# A helical minibinder against an Arthrobacter helicase-associated domain

The starting design was an 82-residue minibinder that lay with two helices against its target, a helicase-associated domain-containing protein from Arthrobacter (the sequence may represent one domain of it).

Target sequence: MVDEATRTRARRADLSWKRHLEDLAAFHAHYGRTPSSIRPVNAGEERLARWWHRQLVAAGRQLLTAEQACLLDNLFSPNAMDDLAAC

Starting design: MSLIKLFIRVFEEQLERFIEFLEEARESKSGSKKAVLRYAYELTEMGLEFPEEAIQKNPGELKKIREILERVNREVADFASS

Here is the predicted structure of the unmutated complex.
Amino acid sequence: MVDEATRTRARRADLSWKRHLEDLAAFHAHYGRTPSSIRPVNAGEERLARWWHRQLVAAGRQLLTAEQACLLDNLFSPNAMDDLAAC
Amino acid sequence: MSLIKLFIRVFEEQLERFIEFLEEARESKSGSKKAVLRYAYELTEMGLEFPEEAIQKNPGELKKIREILERVNREVADFASS
Repeated sequence: MVDEATRTRARRADLSWKRHLEDLAAFHAHYGRTPSSIRPVNAGEERLARWWHRQLVAAGRQLLTAEQACLLDNLFSPNAMDDLAAC
Repeated sequence: MSLIKLFIRVFEEQLERFIEFLEEARESKSGSKKAVLRYAYELTEMGLEFPEEAIQKNPGELKKIREILERVNREVADFASS
């Protein structure tokens, strides 16, 4: 039986993951590139890049949820807002 | 775009940024050796962490990853000998 504390942590982790995805989308919209740990504009870019690259590796290891994989796969689509909502 | 192809594109972008940094580091030389080694290490880890079994049906993608890693090694060696 899963207790309430476990459900709360899972919800917070999901919200945090989606917030990082939003930050990634915003970064790409602003700079026209993905974030990088090589010559980052600030520590925020460096942290986002490390998160981003970990998600790509996790996707290859099939460790992401179906929703997460869908969101990443459609992130840079020309119809990103519509495609992301469909996930 | 498949996540494997997205990974390759991102990895190629990181290589391009690394090479640009190396060109600048050759000109400045100040404090750059530690950064070169750190970035090369991070690129190498990124390329080695992607699971080969996930790209087994895509040998072209595996070849691209190996070529990028070989390029990183050559560029570091060239920087160290200059």

All structures and outcomes here were computed, and none was measured. The binder's first helix began on a hydrophobic patch around target Trp52, Leu56 and Phe76, then ran along the target loop from Arg33 to Arg39, where binder Glu20 and Glu24 formed salt bridges with target Arg39. The second helix and its following loop covered target Ile38, His53, Val57 and Gly60.

Each design was compared with its parent, the best design up to that point. Mutations always refer to the binder, and target residues are identified as such.

## The first helix and its neighbours

Design 1, p.Leu3Ile + p.Leu6Ala + p.Arg9Leu, was predicted to weaken binding. Leu6 had packed against target Trp52, Leu56 and Phe76, whereas alanine only grazed target Leu56. Ile3 kept target Ala59 and reached Leu56 but lost Ala69, Leu72 and Asp73. Position 9 made no lasting contact in either form. Poorer coverage of the hydrophobic patch was the likely cost.

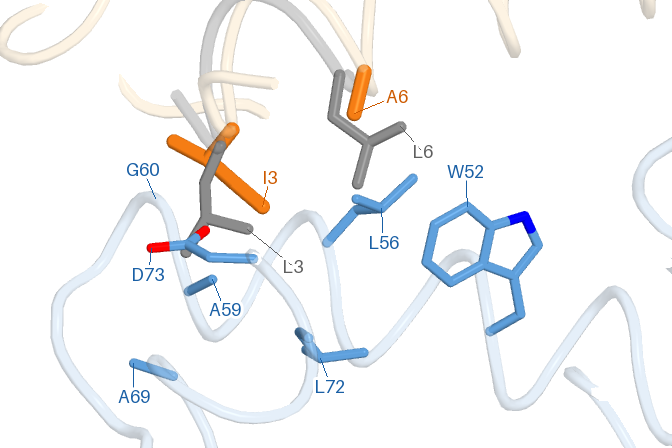
Mutations p.Leu3Ile + p.Leu6Ala near target Trp52, Leu56 and Ala59, with old side chains gray, new ones orange and target residues blue. These views use one predicted model apiece and draw its polar contacts as dashes; the text counts only contacts that most of the models share.

Design 2, p.Gln14Lys + p.Phe21Tyr, ranked level with the parent, which was retained. Lys14 gave up glutamine's hydrogen bond to target Ser36 and its packing on His53, resting on target Ile38 instead. Tyr21 largely withdrew from target Arg39. New contacts between binder Glu13 and target Arg33 and Thr34 may have compensated.

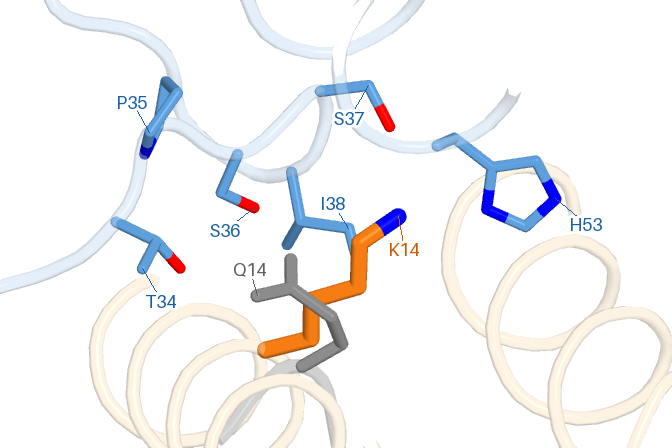
Mutation p.Gln14Lys beside target Ser36, Ile38 and His53.

Design 3, p.Val10Thr + p.Tyr39His + p.Met46Leu, brought a predicted gain and became the parent. Valine had packed on target Trp52 and Leu56. Threonine, similar in shape but carrying a hydroxyl, kept the Leu56 contact and hydrogen-bonded to Trp52. His39 still packed on target Ile38 but lost tyrosine's bond to the target Arg39 backbone, while Leu46 took methionine's place on target His53. The bond from Thr10 was a plausible contributor, although its effect was not isolated.

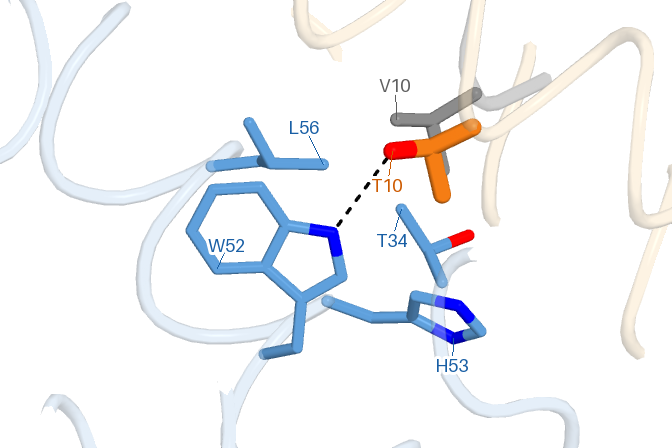
Mutation p.Val10Thr beside target Trp52 and Leu56.

Design 4, p.Leu6Ala + p.Glu49Val + p.Gln56Glu, ranked lower. Ala6 still touched target Trp52 and Phe76 but no longer reached Leu72. Val49 added target Leu56 to the existing Val57 contact, and position 56 stayed out of steady contact. As in design 1, a methyl group seemed too small to replace leucine.

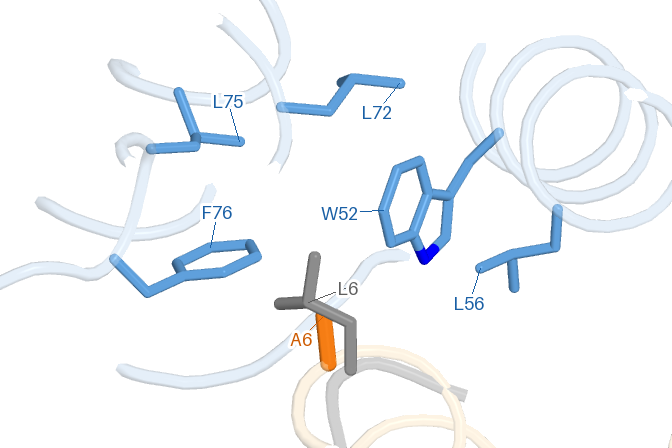
Mutation p.Leu6Ala among target Trp52, Leu72 and Phe76.

Design 5, p.Gln14Lys + p.Glu24Asp, was predicted to bind worse. Lys14 hydrogen-bonded to target Ser37 in place of glutamine's contacts with Ser36 and His53. The shorter Asp24 preserved the salt bridge to target Arg39 but stopped packing against it. Since lysine had been tolerated in design 2, the loss may have come from the shorter acid or the different parent.

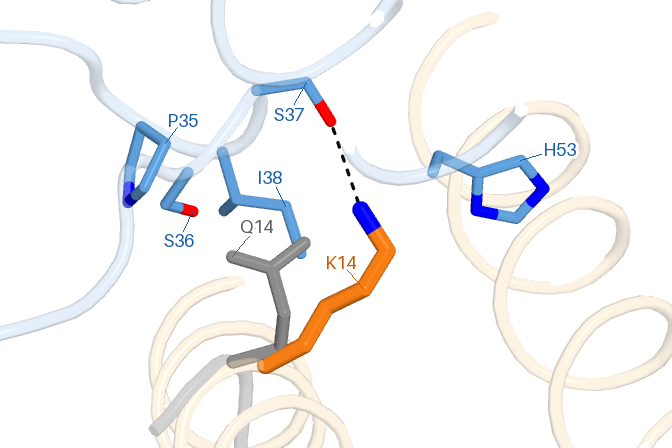
Mutation p.Gln14Lys near target Ser36, Ser37 and His53.

## Around target Trp52

Design 6, p.Phe7Met + p.Arg9Trp + p.Thr10Ile, suffered a large predicted loss. Met7 only brushed target Leu56, on which phenylalanine had packed. In this parent Arg9 hydrogen-bonded to target His28, whereas tryptophan lay against target Thr34 and Phe76. Ile10 packed on target Thr34, Trp52 and Leu56 but could not reproduce threonine's hydrogen bond. Added hydrophobic bulk apparently did not make up for the lost interactions.

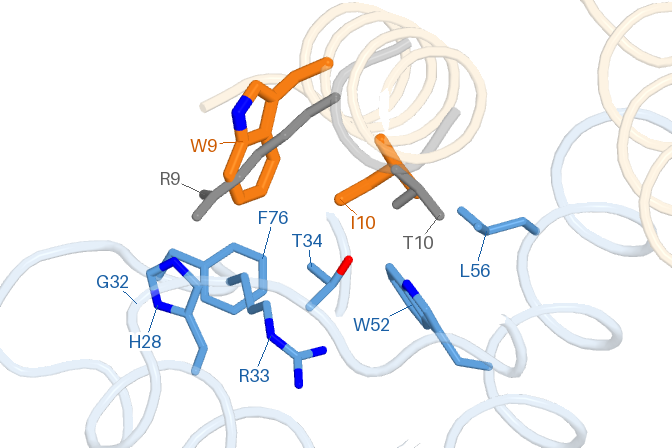
Mutations p.Arg9Trp + p.Thr10Ile near target His28, Thr34, Trp52 and Phe76.

Design 7, p.Thr10Ser + p.Phe21Ile + p.Glu49Arg, ranked below the parent. Ser10 kept the bond to target Trp52 and added one to Thr34, but without threonine's methyl group it lost target Leu56. Ile21 preserved packing on target Ile38 and Arg39. Arg49 stayed on target Val57 while bringing a positive charge close to target Arg61. Either lost packing or repulsion could have been responsible.

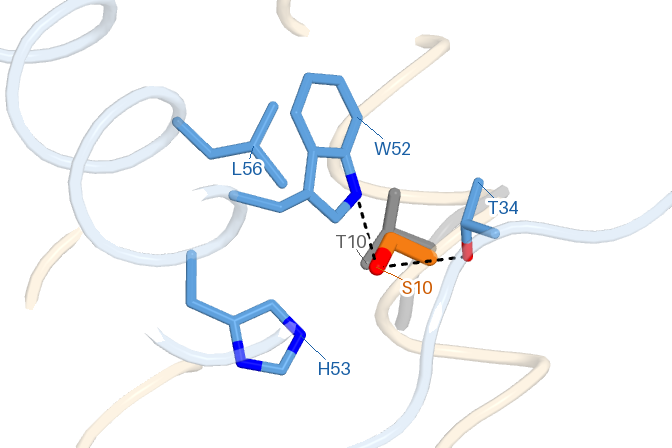
Mutation p.Thr10Ser near target Thr34, Trp52 and Leu56.

Design 8, p.Leu6Glu + p.Glu20Lys, was predicted to weaken binding. Glu6 lost target Leu72 and set a carboxylate against target Trp52 and Phe76, where shedding water would be costly. Lys20 touched target Arg39, but the charge reversal removed their salt bridge. Both mutations appeared poorly matched to their surroundings.

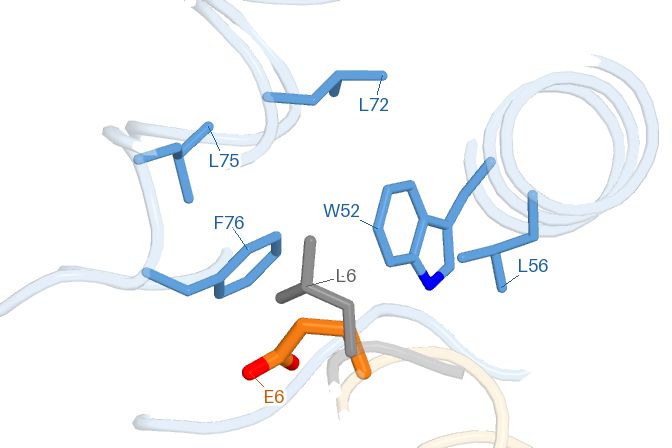
Mutation p.Leu6Glu among target Trp52, Leu72 and Phe76.

## Target Ser36, Ile38 and His53

Design 9, p.Gln14Tyr + p.Phe18Val, ranked far lower. In the parent, Gln14 lay against target Ser36 and His53, and Phe18 packed on target Ile38. The mutant could not be placed reliably on the target, so its contacts offered no explanation.

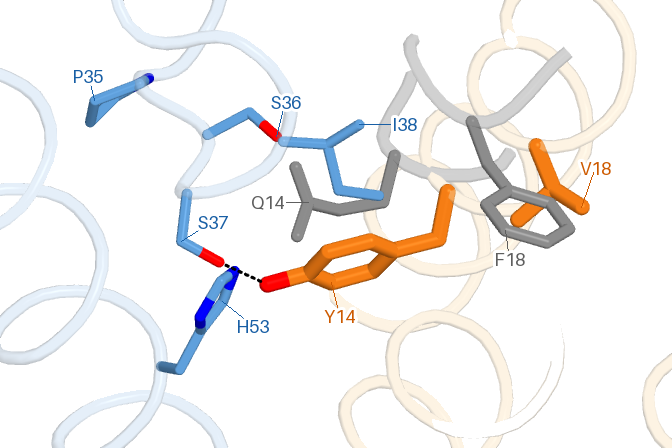
Mutations p.Gln14Tyr + p.Phe18Val with target Ser36, Ile38 and His53.

Design 10, p.Gln14Phe + p.Phe21Tyr + p.Leu46Ser, was predicted to bind much worse. Phe14, whose ring cannot form glutamine's hydrogen bond, left target Ser36 and His53 for Ile38. Tyr21 kept target Ile38 but lost Arg39, and Ser46 touched target Val57 instead of His53. Uncovering that histidine from both binder helices may have been especially costly.

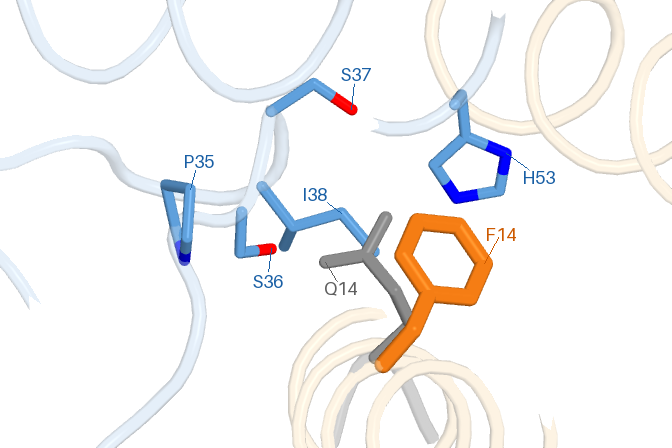
Mutation p.Gln14Phe near target Ser36, Ile38 and His53.

Design 11, p.Ser2Tyr + p.Leu46Val, also gave a large predicted loss. Tyr2, like serine, hardly met target Asp73, and Val46 still packed on target His53. Elsewhere, binder Gln14 lost its bond to target Ser36 and its packing on His53, and binder Met1 lost a backbone bond to target Asp73. Valine, shorter and less suited to a helix than leucine, may have shifted the fit, but the direct contacts explained little.

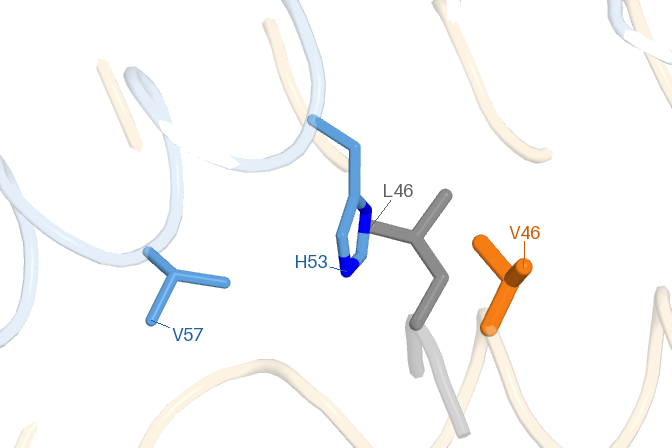
Mutation p.Leu46Val beside target His53 and Val57.

## The edge at target Ala59 and Gly60

Design 12, p.Leu3Ile + p.Tyr41Ala, was predicted to strengthen binding and became the parent. Ile3 packed on target Ala59 as leucine had, and neither residue at position 41 made steady contact. Binder Ala54 newly reached target Gly60, but the contacts did not otherwise account for the gain. The result did suggest that isoleucine had not been the main liability in design 1.

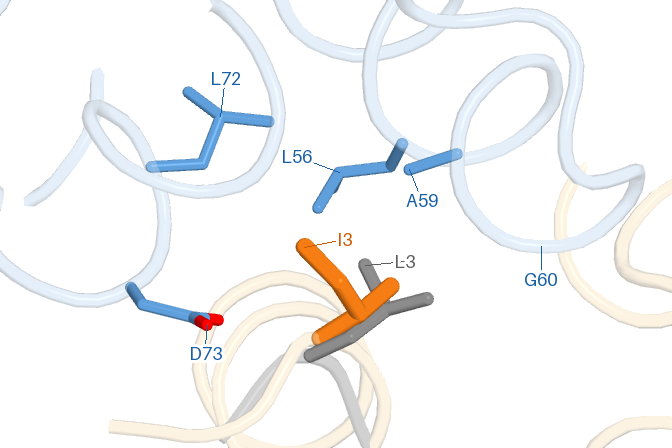
Mutation p.Leu3Ile near target Leu56, Ala59 and Gly60.

Design 13, p.Ile3Asn + p.Phe21Tyr + p.Phe50Ala, ranked far lower. Asn3 stayed on target Ala59 and added a bond to its backbone, while Tyr21 kept target Arg39 but lost Ile38. Ala50 lost phenylalanine's packing on target Leu56 and Gly60, and binder Ala54 also left that glycine. Glycine offers a flat surface for a ring, so removing Phe50 was a plausible cause.

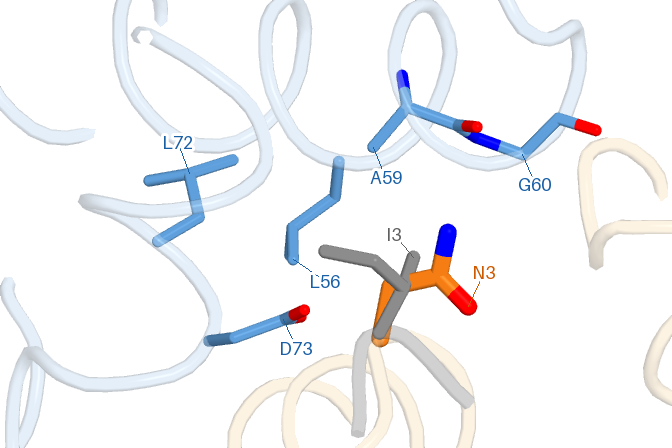
Mutation p.Ile3Asn near target Leu56, Ala59 and Gly60.

## Along the target loop from Arg33 to Arg39

Design 14, p.Arg17Gln + p.Phe18Val, was predicted to weaken binding greatly. Despite the positive charges of target Arg33 and Arg39 nearby, Arg17 had packed on target Arg33 and Ile38 and bonded to the backbone of target Ile38 and Arg39. Gln17 bonded only to target Ser36. Val18 still touched target Ile38, but binder Phe21 no longer did. Any relief from repulsion seemed to be outweighed by these losses.

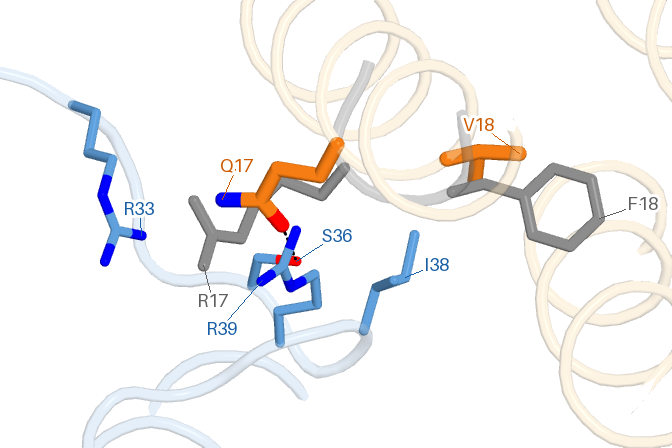
Mutations p.Arg17Gln + p.Phe18Val near target Arg33, Ser36, Ile38 and Arg39.

Design 15, p.Thr10Val + p.Glu13Tyr, produced a predicted loss. Restoring valine exchanged the hydrogen bond to target Trp52 for packing. Tyr13 stayed against target Arg33 but lost glutamate's bonds to the side chain and backbone of target Thr34. This was consistent with a preference for polar partners here, though the mutations were not tested separately.

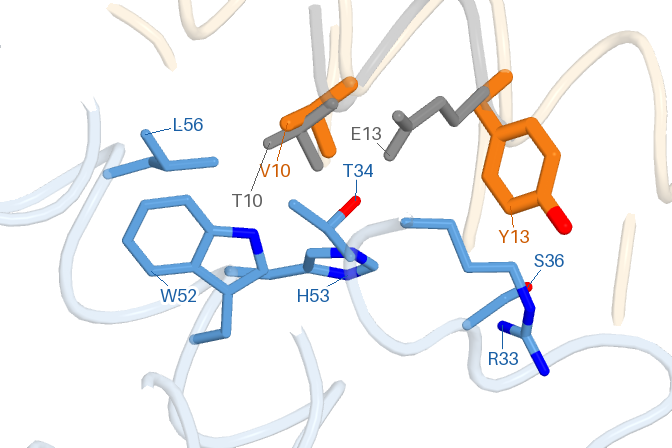
Mutations p.Thr10Val + p.Glu13Tyr near target Arg33, Thr34 and Trp52.

Design 16, p.Ser2Ile + p.Phe18Val, ranked far below the parent. Ile2 packed on target Asp73, which serine had only grazed, but binder Met1 lost its backbone bond there. Val18 kept target Ile38, while binder Phe21 again lost it. This recurrence suggested that the ring of Phe18 helped position its neighbour, perhaps by supporting the binder's fold.

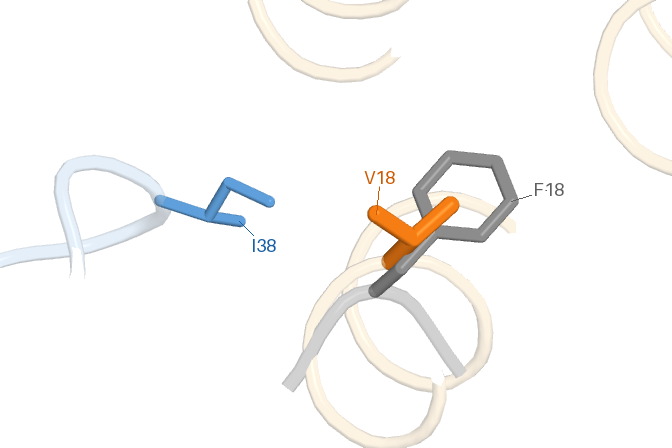
Mutation p.Phe18Val beside target Ile38.

Design 17, p.Gln14Ser + p.Phe18Val + p.Leu46Val, was predicted to bind much worse. Ser14 lost the bond to target Ser36 and the packing on His53, and Val46 scarcely reached that histidine. Val18 touched target Ile38, but binder Phe21 once more did not. The smaller side chains probably left the centre of the interface underfilled.

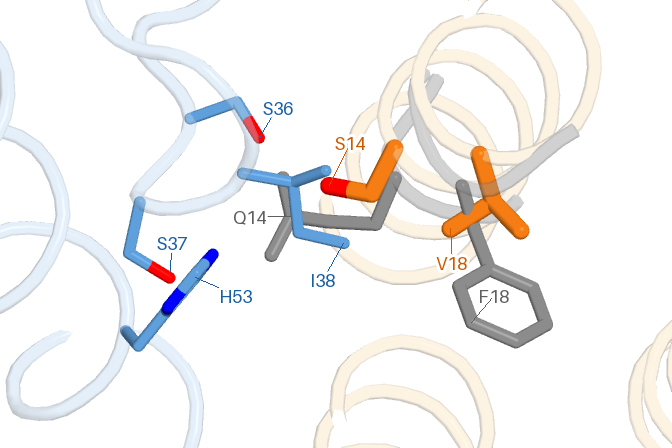
Mutations p.Gln14Ser + p.Phe18Val near target Ser36, Ile38 and His53.

## The interface as a whole

The best design overall was design 12, carrying p.Leu3Ile + p.Val10Thr + p.Tyr39His + p.Tyr41Ala + p.Met46Leu. It ranked far higher than the starting design, and its interface was predicted with confidence.

Final design: MSIIKLFIRTFEEQLERFIEFLEEARESKSGSKKAVLRHAAELTELGLEFPEEAIQKNPGELKKIREILERVNREVADFASS

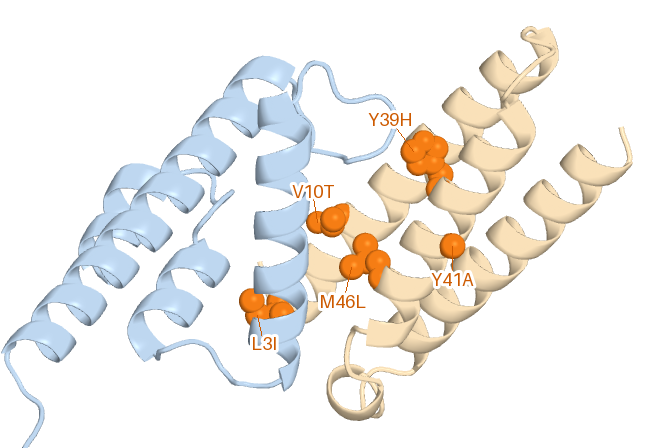
The final complex, with the target pale blue, the binder pale orange and side chains that differ from the start as orange spheres.

Because mutations always came in groups, preferences at individual positions remained inferences. On the hydrophobic surface, the predictions favored binder Leu6 against target Trp52, Leu72 and Phe76, Ile3 against target Ala59, and Phe7 and Phe50 against target Leu56. Position 10 appeared best served by threonine, whose hydroxyl could bond to target Trp52 while its methyl group met Leu56.

Along the target loop, they favored hydrogen-bonding side chains with sufficient reach: binder Glu13 for target Thr34, Gln14 for target Ser36, and Arg17 for the target backbone, with glutamates at 20 and 24 facing target Arg39. Binder Phe18 and Phe21 covered target Ile38, and Leu46 joined Gln14 on target His53.

The predictions argued against a small or charged residue at binder position 6, aromatic rings at 14, and smaller side chains at 18, 46 or 50. Valine at 18 accompanied a large predicted loss every time it appeared. They also disfavored new positive charges at 20 and 49, beside the target's arginines.